User: A tyrosine lies among leucines and a valine on the strands of my target, Vibrio Na(+)-translocating NADH-quinone reductase subunit B. How does my nanobody meet it?

Target: MELLIESLEGDIYLAYQVQGTHKAPLRDQHNNPRTFRSLEQVREHCSGENYQSASLLQATAYDEMCGFGESERNATVMNLNWF

Starting nanobody: QVQLVESGGGLVQAGGSLRLSCAASGNSVFPIGMGWYRQTPGSQRELVATIDLLASAGAGNTNYVDSVKGRFTISGDNAKNTVYLQMSSLKPEDTAVYYCNLRAVLLRELAVKDYWGQGTQVTVSS

In silico complex, binder last:
């Protein structure tokens, strides 16, 4: 099982459990996708789990990419080396 | 080792309907977008419809080429990594090979890649 962390604006993060092509967001007590305020907060929340890896995904803003394609979804991904 | 399995193409009379489906499978794959493109001989592949799967991009947001707005509907089942294209009021100019697209993060390769199905023929007769 893999952990993926999506970076949003305003230092907000979402975390996902990934197995195959199946992805499931970590959720709060109200069954909404849980938000985290830092990568350290995610790491602490997940520290007792059996993850193979942790990766950070950051969507790239259109203006920064200088791209011309329709509906292009650009992102960068990096290993956090937590596990 | 991402695989896309497309189905639902065929021959239909003008004014008719078809529903395309595409299912994605693979290991350590995080889908961020799916869609349908189409191509006729001698032309470049054209976007038909896409659906965003990444929260920072507005998950569930759809985009359509103008020529299909109001006639085609893309929908997704995020739990199954499956996308559907409901095609209504079909016209002869919709005749093309339709390709499923998946844009995904490969967690073990730390890469974002596009995957394409083999295509399914849609033929609309007058």

Advisor: All structures and binding changes here are computed, not measured. With each chain numbered sequentially, binder F30 in CDR1 rests against that tyrosine, Y16, and target L4, V18, K23 and L57. CDR1 also hydrogen-bonds to target G20 and T21, and CDR2 to target E6, while CDR3 covers target V77 through N79.

User: Does A57→V impair binding?

Advisor: No, predicted binding improves. In CDR2, alanine has no steady contact, whereas valine grazes target A59, perhaps adding a little hydrophobic burial. This mutant becomes the working design.

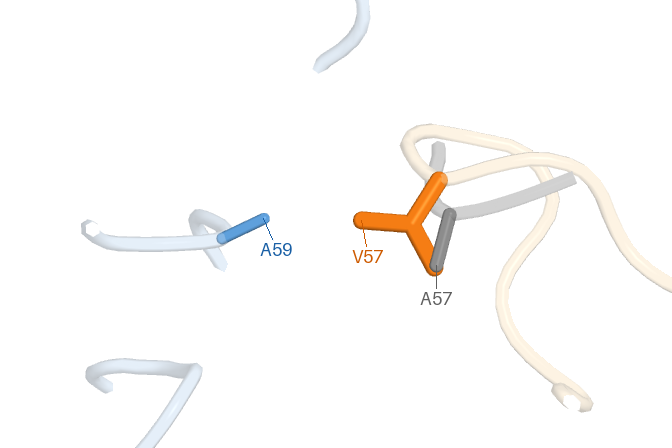
A57→V beside target A59, with the old side chain gray, the new one orange and target residues blue. Only one of the repeated predictions is pictured each time, with dashes for its possible hydrogen bonds; some don't hold up in repeat predictions, and the text doesn't count them.

User: Would S28→D loosen its grip?

Advisor: Yes, the modelled grip loosens, so serine stays. Binder S28 hydrogen-bonds to target E2. Aspartate keeps the backbone bond to target G20 but puts a negative charge near E2, which probably repels it.

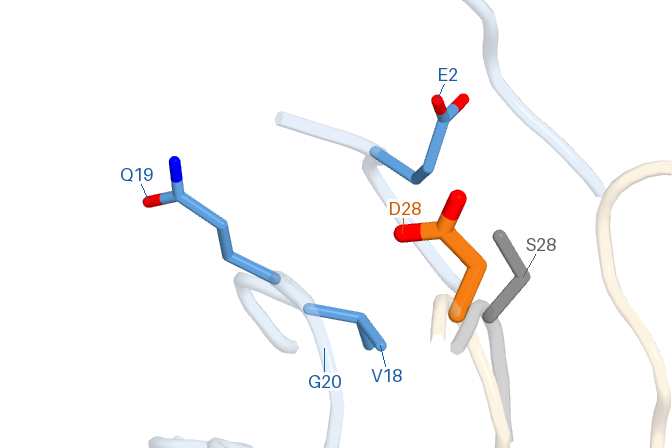
S28→D with target E2, V18 and G20.

User: True or false: V112→R changes binding very little.

Advisor: False; predicted binding deteriorates. The CDR3 valine lies against target A75, while arginine reaches target R73 and the backbone of E72. CDR1 meanwhile loses hydrogen bonds to target E2, G20 and T21, which may outweigh those gains. Valine stays.

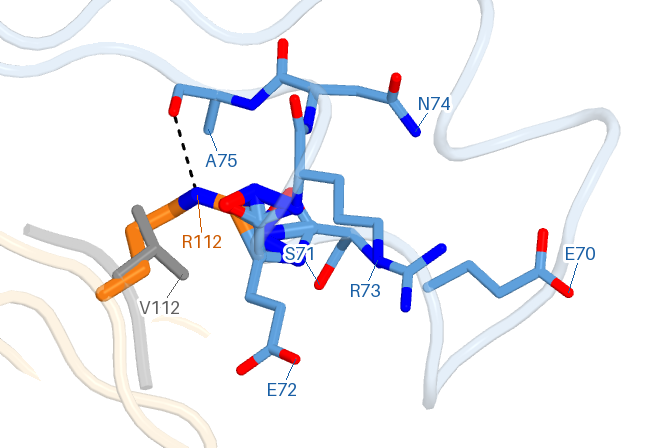
V112→R with target E72, R73 and A75.

User: Does A55→Y impair binding?

Advisor: Yes, computed binding is impaired, so alanine stays. Its backbone hydrogen-bonds to target E6, whereas tyrosine loses that bond and only brushes target L8 and Y16. The bulky ring may displace CDR2.

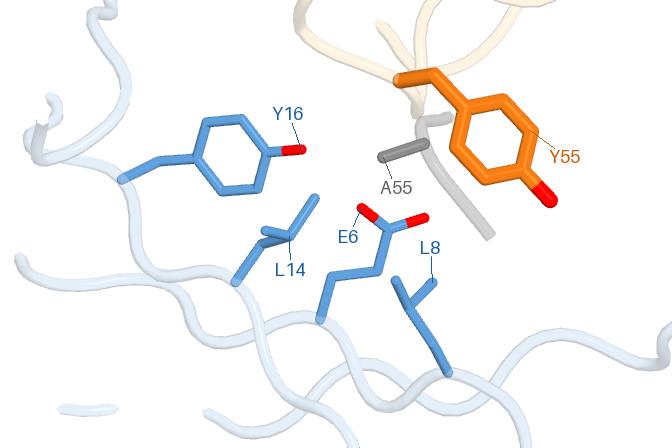
A55→Y with target E6, L8 and Y16.

User: Would an S28→T/R108→G/L110→M mutant lose grip?

Advisor: No, its expected grip stays about the same. Threonine trades the bond to target E2 for packing against target V18, glycine gives up a faint touch on E2, and methionine covers target V77, M78 and N79 as leucine does. Individual effects could cancel, and none of these substitutions is kept.

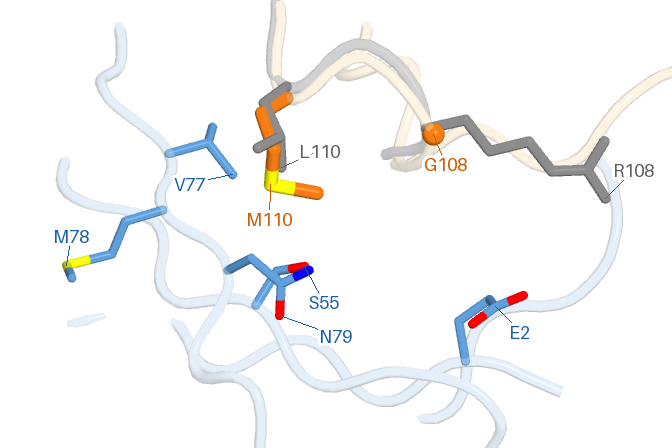
L110→M and R108→G with target E2, V77, M78 and N79.

User: True or false: S28→K/P31→E/S56→Y makes little difference.

Advisor: False; predicted binding deteriorates sharply, and the mutant cannot be placed reliably. In the working design, S28 bonds to target E2, the P31 backbone to target K23, and S56 to target E6 through both backbone and side chain. Disrupting these bonds could explain the loss, but no single substitution can be blamed. All are dropped.

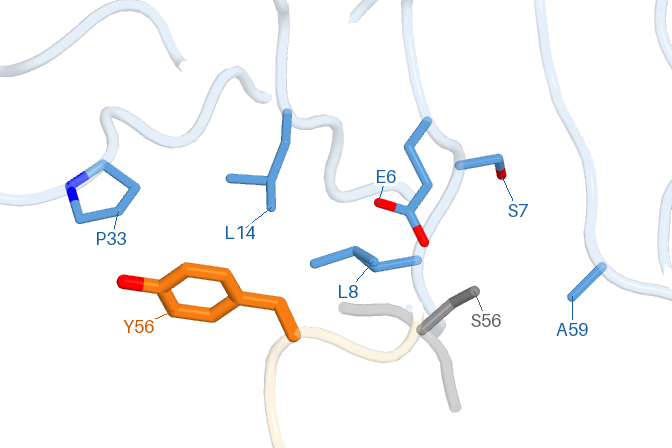
S56→Y laid onto the earlier design's pose, with target E6, S7 and L8.

User: Does L54→K impair binding?

Advisor: Yes, severely, in the prediction. Binder L54 nestles against target E6 and L57, while the mutant has no dependable bound arrangement. Burying a charge beside the target's leucine is plausibly costly, even with a glutamate nearby. L54 stays.

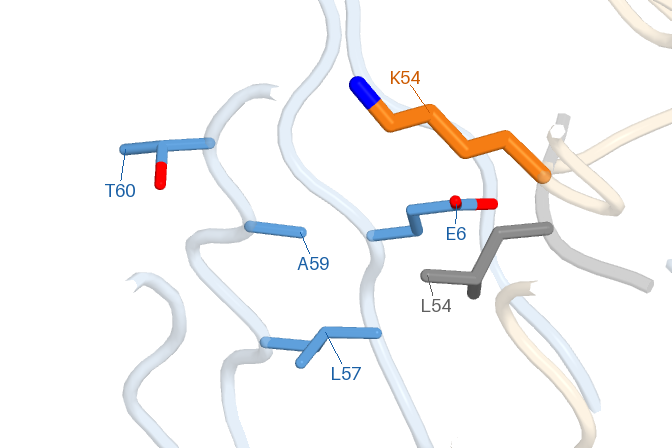
L54→K with target E6, L57 and A59.

User: Would L53→W loosen the grip?

Advisor: No, the modelled grip is about the same. The binder's L53 backbone bonds to target K23, which tryptophan merely grazes. Binder N78 and N81 gain bonds to that lysine, possibly compensating. The working design keeps leucine.

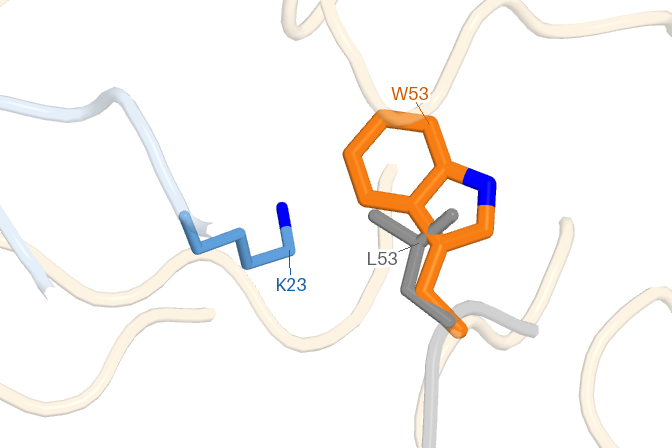
L53→W beside target K23.

User: True or false: F30→N/A55→G/L110→I hardly changes binding.

Advisor: False; computed binding falls steeply, with no trustworthy pose, so the set is discarded. Asparagine removes the ring lying against target L4, Y16 and V18, glycine may loosen the backbone that bonds to target E6, and isoleucine reshapes the side chain near target V77. Losing the ring is a reasonable suspect, but this mutant does not isolate it.

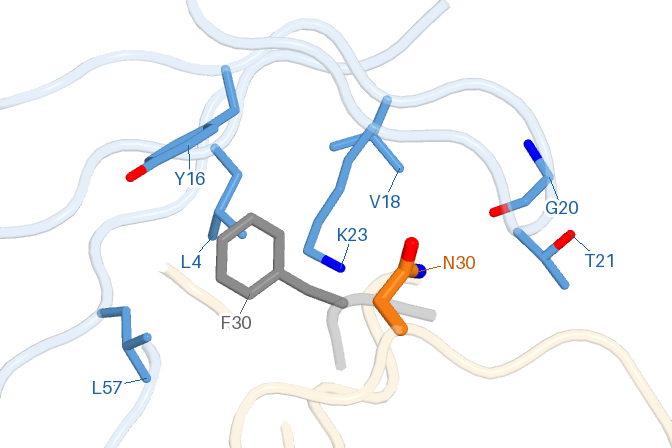
F30→N with target L4, Y16, V18, K23 and L57.

User: If V29→F/R103→L/D114→E were made, would it lose grip?

Advisor: Yes, its predicted grip loosens greatly. In the working design, V29 contacts target G20 and T21, R103 leans on target N74, and D114 has no steady partner. The mutant's placement is too uncertain for contacts to explain the loss, and nothing carries forward.

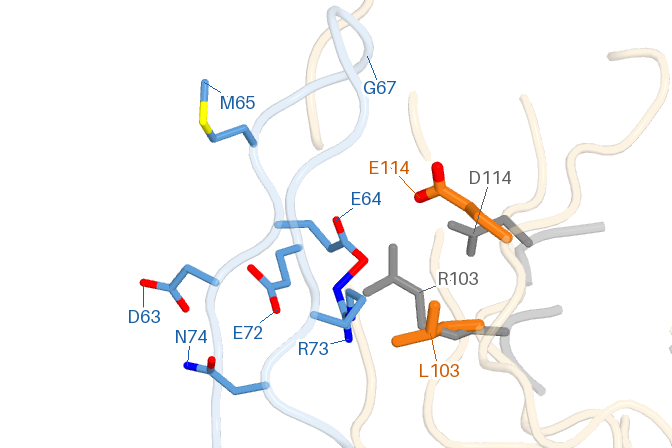
R103→L and D114→E with target E72, R73 and N74.

User: Does V29→I/G33→A/L110→I impair binding?

Advisor: No, it improves predicted binding and becomes the working design. Binder I29 keeps valine's contacts with target G20 and T21, I110 keeps leucine's with target V77 through N79, and A33, like glycine, makes no steady contact. Some hydrogen bonds elsewhere disappear, so the contacts do not explain the gain, and credit belongs to the set.

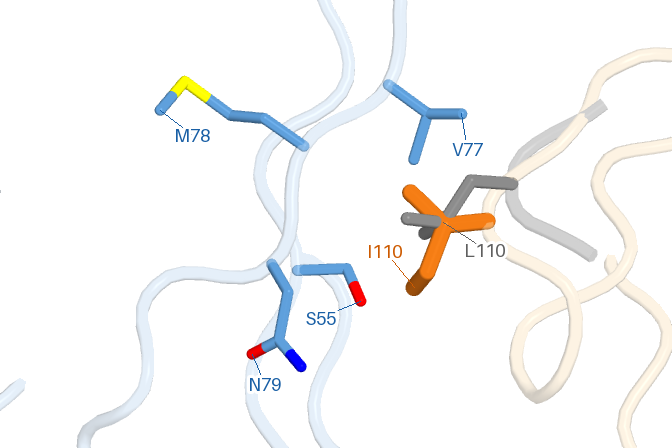
L110→I with target V77, M78 and N79.

User: True or false: V105→M/L107→W/I110→K changes binding very little.

Advisor: False; modelled binding deteriorates greatly, and no reliable complex emerges. Binder V105 sits against target L57 and V77, binder L107 against target E2, L4 and V18, and binder I110 against target V77 through N79. Extra bulk and charge may fit this largely nonpolar surface poorly. The originals stay.

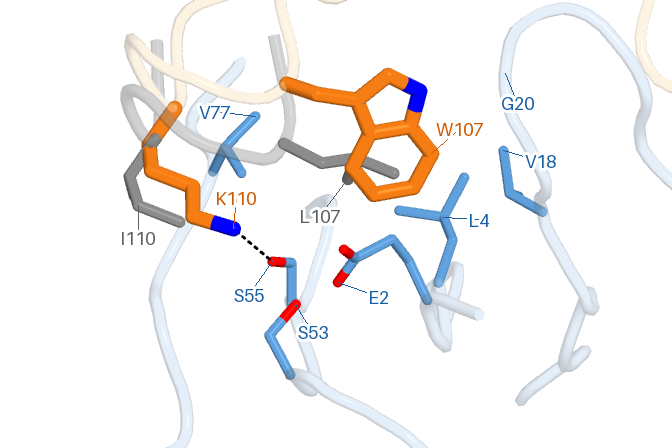
L107→W and I110→K with target E2, L4, V18 and V77.

User: Does F30→K/I32→S/R108→E impair binding?

Advisor: Yes, expected binding is far weaker and the pose unresolved, so the set is dropped. In the working design, F30 covers the patch around target Y16, I32 brushes target L57 and A75, and R108 forms a salt bridge with target E2. Lost hydrophobic packing and the reversed charge could both contribute.

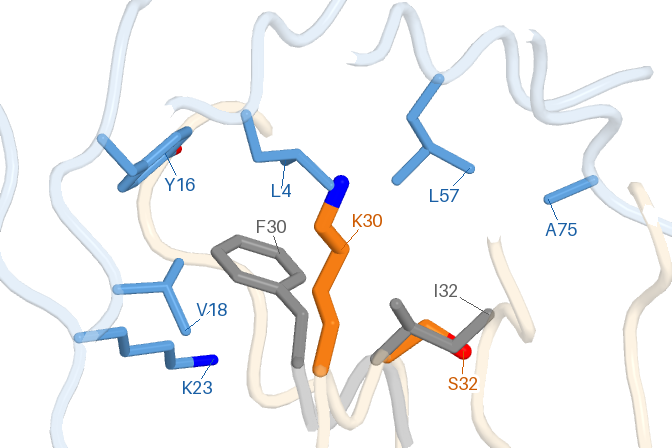
F30→K and I32→S laid onto the earlier design's pose, with target Y16, L57 and A75.

User: Would L54→V loosen the grip?

Advisor: No, the computed grip holds about level. Valine only skims target E6 and L57, where leucine packs, but binder V57 gains packing against target A59, T60 and A61. Together with the lysine result, this suggests that nonpolar character matters more here than exact size. Leucine remains.

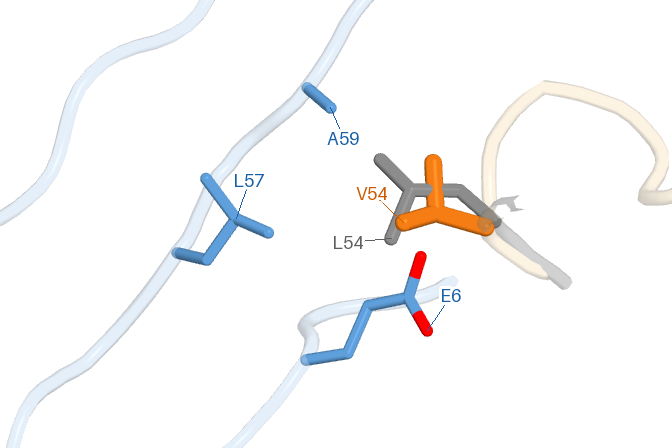
L54→V with target E6, L57 and A59.

User: True or false: A55→P makes little difference.

Advisor: False; predicted binding deteriorates sharply. Proline meets target Y16 but loses alanine's backbone bond to target E6, as tyrosine does, here probably because it has no amide hydrogen. CDR1 also loses backbone bonds to target G20 and T21. Alanine stays.

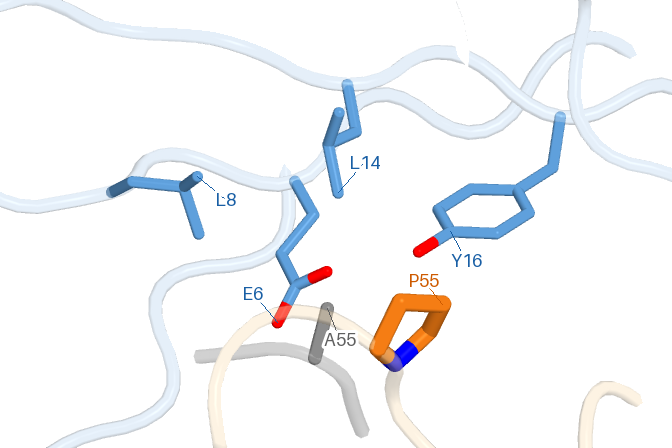
A55→P with target E6, L8 and Y16.

User: Does A111→I impair binding?

Advisor: No, modelled binding is left essentially intact. Either side chain only grazes target V77, so the extra bulk apparently adds little. The substitution is not kept.

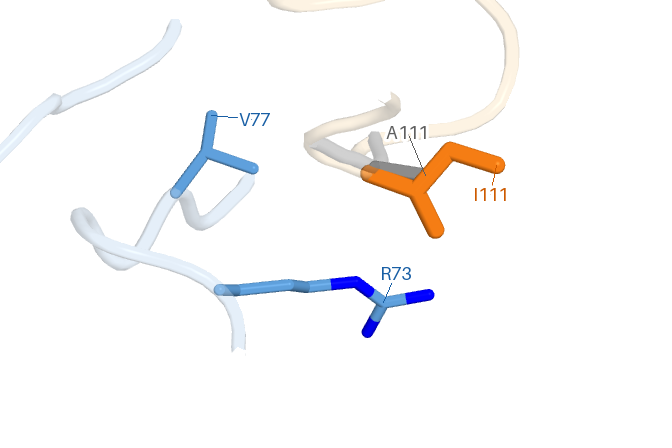
A111→I with target R73 and V77.

User: Which design is best overall, and what does this target want?

Advisor: The best carries V29→I/G33→A/A57→V/L110→I. It is predicted to bind far better than the start, with moderate confidence in its interface.

Final nanobody: QVQLVESGGGLVQAGGSLRLSCAASGNSIFPIAMGWYRQTPGSQRELVATIDLLASVGAGNTNYVDSVKGRFTISGDNAKNTVYLQMSSLKPEDTAVYYCNLRAVLLREIAVKDYWGQGTQVTVSS

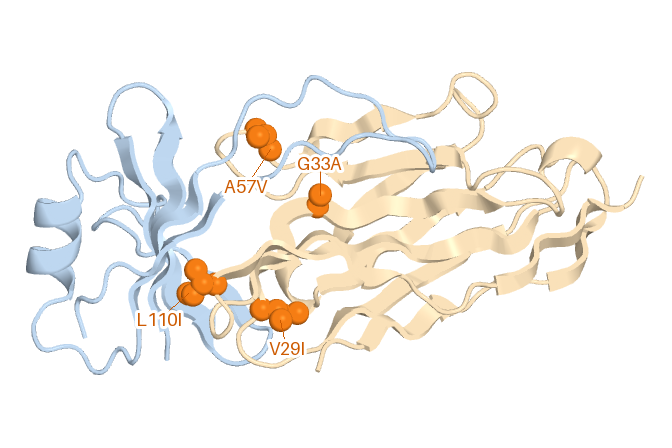
The final complex, with the target pale blue, the binder pale orange and side chains that differ from the start as orange spheres.

The predictions favor a hydrophobic center edged with hydrogen bonds. Binder F30 supplies a ring beside target Y16, while aliphatic V105, L107 and I110 cover the neighboring strands, though these positions change only in combinations. Binder position 54 suits leucine or valine, and 57 prefers valine to alanine. Binder A55 and S56 bond to target E6, the CDR1 backbone pairs with target G20 and T21, and binder R103 and R108 form salt bridges with target E72 and E2, respectively.

On the binder, the predictions disfavor aspartate at 28, lysine at 54, tyrosine or proline at 55, arginine at 112, and combinations that remove the F30 ring or load the CDR3 contacts with bulk and charge.